The binder covers a patch of short strands and neighbouring loops on a fungal Post-SET domain-containing protein, where aromatic and aliphatic side chains lie among exposed backbone groups. All structures and binding effects described here are predicted by a model, and none is an experimental observation.

Target sequence: MTSSAASNAAKPPPPPSAPTDPSVAKQTPQGAYPLSLNDLGDLVAYHAHPAGLSIRSLVSLPAGSTFAKITASTPATTKRWSTVQTSQNTHIELNSALLYMNHSCAPSLEIDVKSMEVKVARNRDLSKGDELSFFYPSTEWEFDNPFKCLCGSDNCLGEVKGAKFIPKDELKRWFVNEHILGLKSQE

Starting minibinder, 68 residues: QSSFSLDDFSLIQIRLMEAFAENLDEIIEEYKKQGLSDKEILERIKYILEQQIGVTLDQFLQFVKEQQ

Predicted complex (target, then binder):
Amino acid sequence: MTSSAASNAAKPPPPPSAPTDPSVAKQTPQGAYPLSLNDLGDLVAYHAHPAGLSIRSLVSLPAGSTFAKITASTPATTKRWSTVQTSQNTHIELNSALLYMNHSCAPSLEIDVKSMEVKVARNRDLSKGDELSFFYPSTEWEFDNPFKCLCGSDNCLGEVKGAKFIPKDELKRWFVNEHILGLKSQE
Amino acid sequence: QSSFSLDDFSLIQIRLMEAFAENLDEIIEEYKKQGLSDKEILERIKYILEQQIGVTLDQFLQFVKEQQ
């Protein structure tokens, strides 16, 4: 199998980032797609590259400030590439440009599912042009399709499988949501 | 012929199709440099379009045609 570098922080590798369950919305015709997607106005620009799709910031904001509120979400019945885990057993569809945020082990943003806010990472400012990314294990316990991360950070996990496979003491390096801490405490 | 209409797409889909179209030649050339076959390249393009943007290849090709 080719070890394409196209699967770095941009997205989970194309095949692993999509569930294979045919009963979920990926079978929905997008030309007749009934859902209105919140494009976040002047906050994001869209980009495409060999690893897939991404968004970048159109604004500069200080560390820890609110980037956007999650206001368009709906409950998800199944986990898929577009969903975010919100508790030990629940997921949401983001229904906005936020779904194009990619994984990074040195992310620009944090998703806080308790407050339903996306915040600039607490340890860095956001600059206009920065890729919008979050640490996927901060919400996701286990991926069906692990992927290789090439973000290049000193803290890079290398392979991203979900919080389940990260030692509890190592997870302290990142912001994680309460449901992830709860699941780690039950191991 | 199915009638093509931008009203059938969300604003996000339109912006993503624009970004993908703008960069497609460079993306294909990078795939070739990585050693991907034509079939593998097509499969990756279809994956992005169908699974991540939510449009078919035919819809995308028609979109590109209409932007010219």

At the start, the binder's first helix runs from target L37 and D39, past target Y46, to target P50. Its second helix meets target L53 and Y100. Mutations are always in the binder, and target residues are marked as such.

What does Q59->A, in the third helix, do to the starting design?

Result: It is predicted to be harmless, with no real gain. Neither glutamine nor alanine keeps a lasting contact with the target, which probably explains the indifference, although the binder settles a little differently. The starting design is retained.

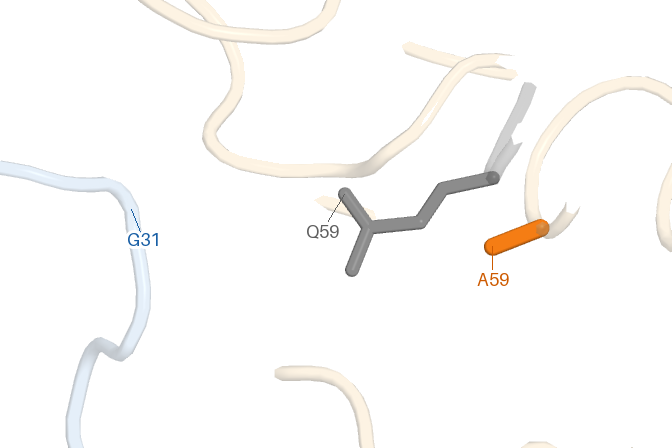
Q59->A near target G31, with the old side chain gray, the new one orange and the target's residues blue. The close-ups each come from a single predicted structure, whose polar contacts are dashed; the discussion ignores those that don't recur across predictions.

How does the starting design respond to L11->T + I12->V + Q51->E?

Result: The combination is predicted to be helpful and becomes the best design so far. In the first helix, T11 rests on target D39 as leucine does, while the shorter V12 keeps target L37, D39 and Y46 but gives up target S96 and A97. In the second helix, Q51 only grazes target W81, whereas E51 lies against it and forms a hydrogen bond. A carboxylate is a good acceptor for a tryptophan NH, but with three mutations and a shifted pose, this mutant alone cannot assign the credit.

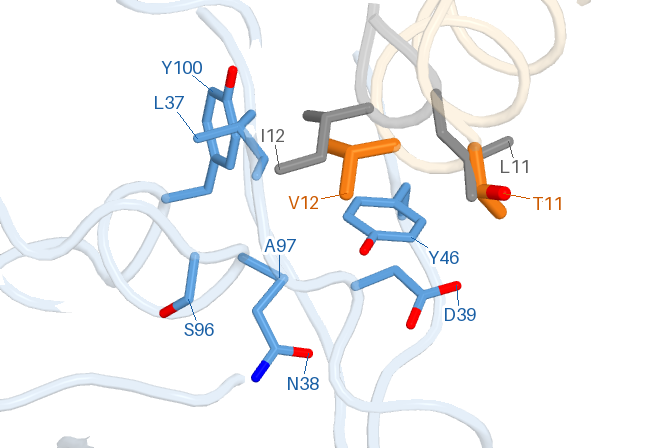
I12->V and L11->T beside target L37, D39, Y46, S96 and A97.

What happens if T11->L + V12->I restores the original residues at those two positions?

Result: The reversal is predicted to be neutral. I12 regains target A97, and L11 only brushes target D39. Because this mutant differs from the start only by Q51->E, the glutamate appears to account for the earlier gain. T11, V12 and E51 are carried forward.

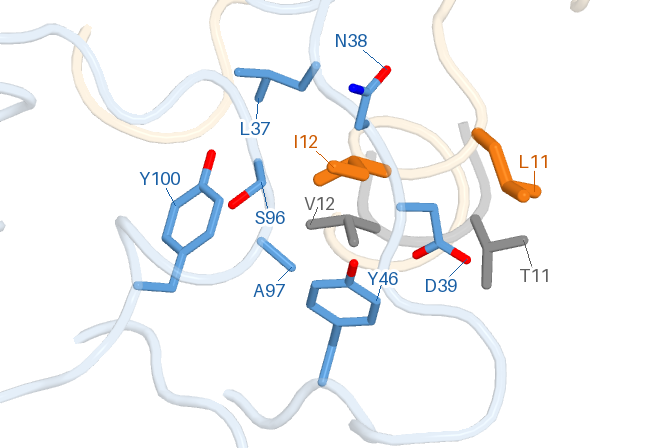
V12->I and T11->L with target L37, D39, Y46 and A97.

What is the effect of R44->L + E51->D in the second helix?

Result: Predicted to be harmless but no better, the pair is not kept. L44 leans on target P16, replacing arginine's faint contact with target P15. The shorter D51 loses the hydrogen bond to target W81, and binder Q52 also leaves that residue. Elsewhere, binder S10 bonds to the backbone of target L35, binder R15 gains a salt bridge to target D39, and binder A19 meets target Y46. These gains may offset the losses, or the retained negative charge may matter more than the bond itself.

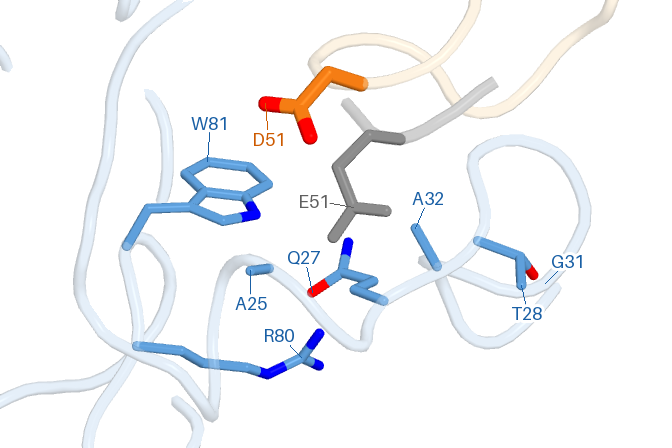
E51->D with target R80 and W81 among the surrounding residues.

How does E30->A + I53->E compare with the best design so far?

Result: This mutant is predicted to be harmful and is dropped. A30 still touches target P50, and E53 still touches target L53. Putting a carboxylate against a leucine probably costs hydration without supplying a polar partner, and added first-helix contacts with target D39 and Y46 do not make up the deficit. Position 53 is the likelier cause, though neither mutation is tested alone.

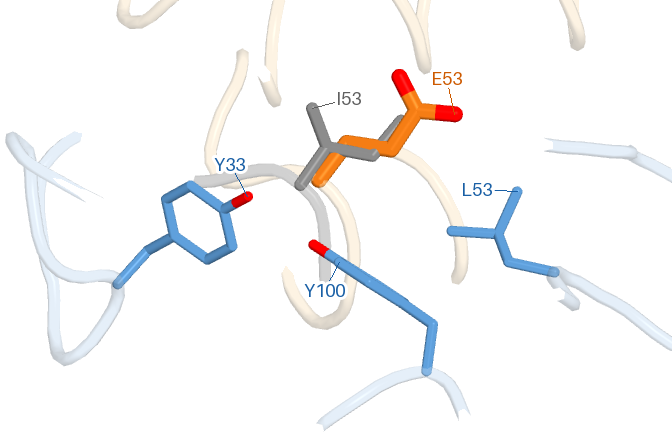
I53->E beside target Y33, L53 and Y100.

What follows from L16->A, in the first helix?

Result: Alanine is predicted to be helpful, and it joins the best design so far. It touches target Y46, L53 and Y100, just as leucine does, but the binder repositions. Binder V12 trades target D39 and Y46 for target S96, binder A19 gains target Y46, and binder I48 moves from target L53 to target G52. A plausible reading is that a methyl group lets the helix seat more comfortably against these bulky residues.

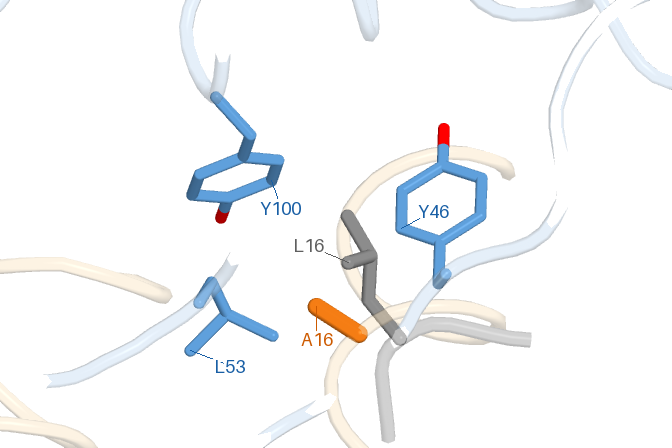
L16->A among target Y46, L53 and Y100.

With A16 in place, how does R15->H + A19->L + Q34->K fare?

Result: The set is predicted to be severely harmful and is discarded. The binder can no longer be placed reliably, so only the earlier contacts offer clues. R15 forms a salt bridge with target D39, A19 sits against target Y46 and H47, and Q34 has no stable partner. Leucine may be too large for the space at position 19, but its effect cannot be separated from the others.

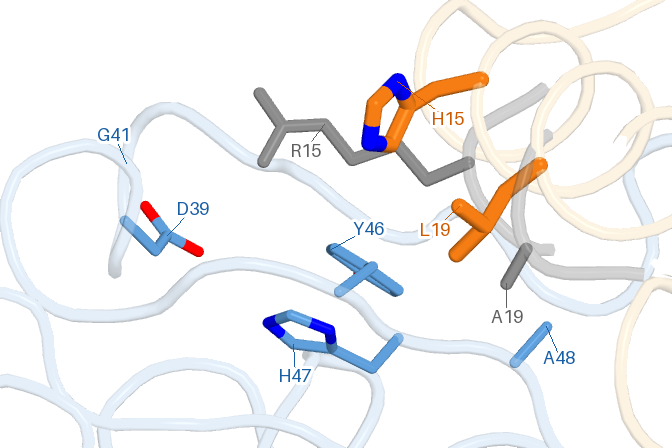
A19->L and R15->H with target D39, Y46, H47 and A48.

What does R15->K + I27->N do?

Result: These mutations are predicted to be neutral and are not adopted. K15 preserves both the salt bridge to target D39 and the contact with target Y46. Where I27 lies across target A48, H49 and P50, N27 hydrogen bonds to the backbone of target A48 and H49 and still touches the proline. The shifted binder also picks up target Y33 and L35. The new bonds may simply repay the cost of taking an amide out of water.

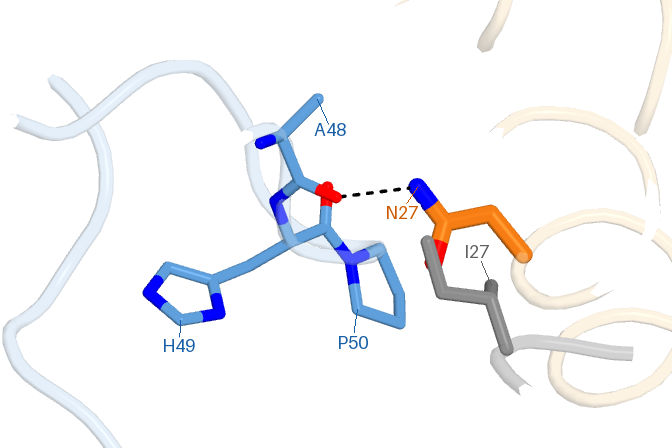
I27->N alongside target A48, H49 and P50.

How does R15->N behave on its own?

Result: It is predicted to be harmless, with no advantage, so R15 stays. Asparagine keeps the contact with target Y46 but loses the salt bridge to target D39 as the pose adjusts. That bridge therefore seems to contribute little, as is common for charge pairs that compete with water.

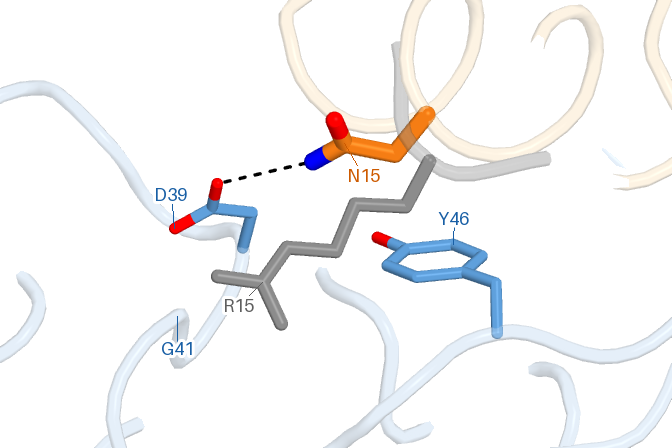
R15->N near target D39, G41 and Y46.

What comes of A19->V + I48->V + E50->R?

Result: Together they are predicted to be harmful, and none is kept. V19 adds target A48 to alanine's contacts with target Y46 and H47, V48 stays on target G52, and R50 skims target P22 where glutamate has no lasting partner. The branched valine at 19 may push the helix out of its seat, which would fit the shifted pose and the leucine mutant. The shorter side chain at 48 or the charge reversal at 50 could also contribute.

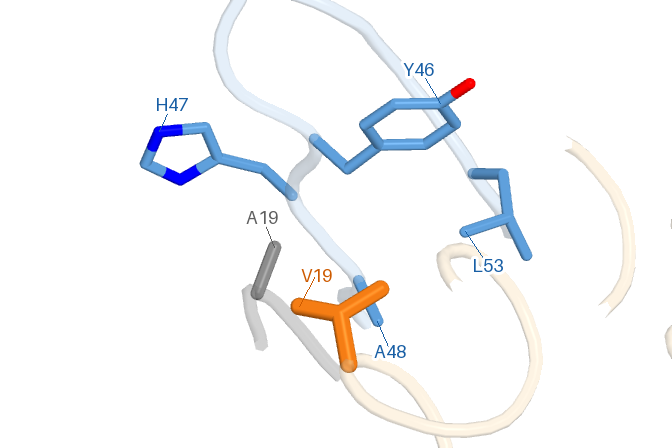
A19->V with target Y46, H47, A48 and L53.

How does the design respond to D7->E + S10->I + A16->Q?

Result: This mutant is predicted to be very harmful and is set aside. Neither E7 nor I10, both in a binder loop, holds on to the target, and the residues they replace make little or no contact. Q16 keeps target Y46 and L53 but loses target Y100. The binder moves, taking its R15 off target Y46 and breaking the backbone hydrogen bond from its E51 to target W81. Since alanine also outperforms leucine at 16, a long polar side chain there is the main suspect, though it is not isolated.

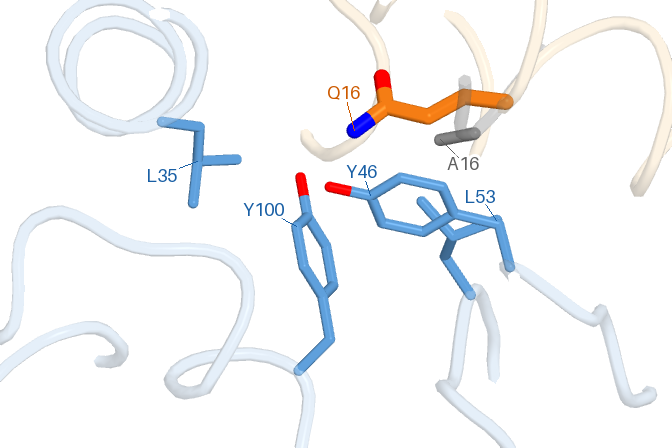
A16->Q among target L35, Y46, L53 and Y100.

What is the outcome of R15->N + Q52->L?

Result: The pair is predicted to be helpful, and both mutations enter the best design so far. N15 again keeps target Y46 without the salt bridge. L52 gives up glutamine's hydrogen bond to the backbone of target L53 and instead lies against target W81, while its own backbone still bonds to target Y100. As R15->N alone is neutral, the gain probably comes from leucine, whose nonpolar surface suits the broad indole ring.

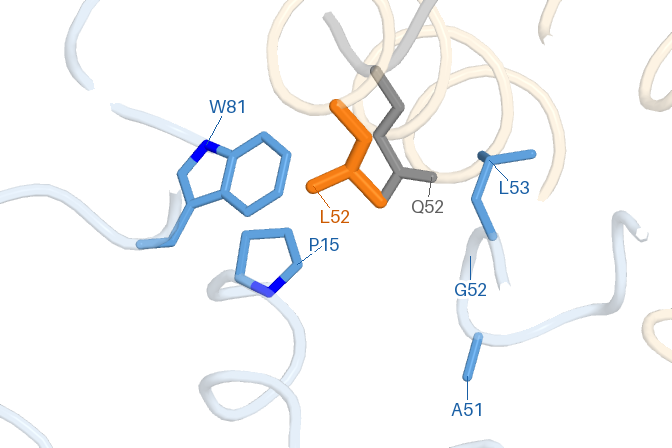
Q52->L with target G52, L53 and W81.

What does E43->S + E51->A do to the second helix's fit?

Result: The change is predicted to be strongly harmful and is rejected. No dependable binding arrangement emerges. E43 has no persistent target contact, whereas E51 bonds to target W81 through both side chain and backbone. Losing the carboxylate at 51 is the likelier cause, consistent with glutamate's advantage over glutamine and the tolerance of aspartate. Serine at 43 could also weaken the helix.

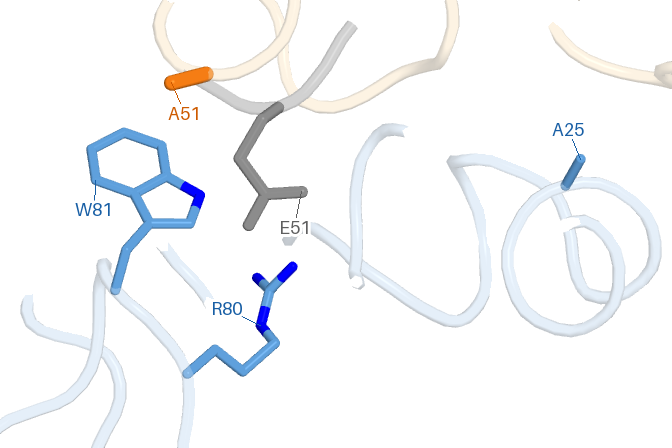
E51->A near target A25, R80 and W81.

How does A19->G + I53->F fare?

Result: It is predicted to be highly harmful and is not retained. The mutant has no trustworthy placement, so new contacts cannot explain the result. Glycine removes the methyl group that meets target Y46 and H47 and tends to destabilize helices, while phenylalanine may crowd the spot where isoleucine meets target L53. Either or both could be responsible.

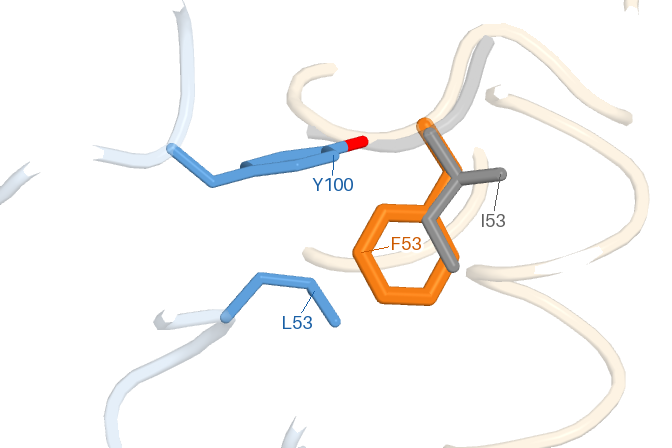
I53->F, with the mutant laid onto the earlier design's pose, beside target L53 and Y100.

What is the effect of N15->I alone?

Result: Isoleucine is predicted to be harmful, so N15 stays. It still touches target Y46, but the binder shifts and contacts fall away along the first helix: A16 loses target L53, A19 loses target H47, and N23 loses target A48. Arginine, lysine and asparagine are all tolerated here, which suggests that branching next to the backbone, or the loss of polarity, disturbs how the helix sits.

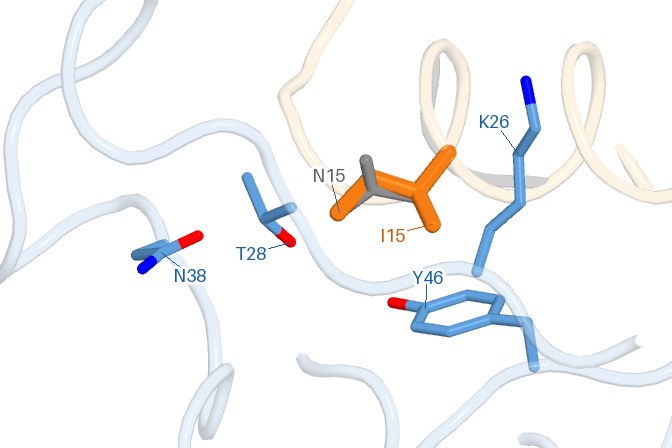
N15->I, with the old binder laid onto the new pose, near target N38 and Y46.

The best design overall carries L11->T + I12->V + R15->N + L16->A + Q51->E + Q52->L. It is predicted to be far better than the start, and its interface is modelled with confidence.

Its sequence: QSSFSLDDFSTVQINAMEAFAENLDEIIEEYKKQGLSDKEILERIKYILEELIGVTLDQFLQFVKEQQ

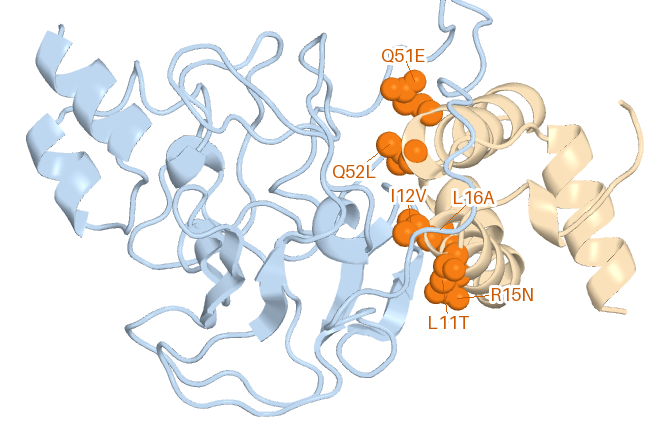
The whole final complex, with the target pale blue, the binder pale orange and the side chains that differ from the start as orange spheres.

Against this target, the predictions favor a first helix with small side chains at its centre: alanine at 16 against target Y46, L53 and Y100, and probably alanine at 19 against target Y46 and H47. Binder F20, N23, I27, E30 and Y31 continue the interface over target A48 to P50, with Y31 bonding to the proline's backbone. On the second helix, they favor an acidic residue at 51 and leucine at 52, both engaging target W81, and probably an aliphatic residue at 53 against target L53. Binder positions 11, 12 and 27 allow some variety, and position 15 accepts several polar residues without needing a salt bridge.

The predictions disfavor bulk at 16 and isoleucine at 15. On the less certain evidence of combined mutations, they also argue against enlarging or removing the side chain at 19, stripping the acid from 51, and placing a charge or an aromatic ring at 53.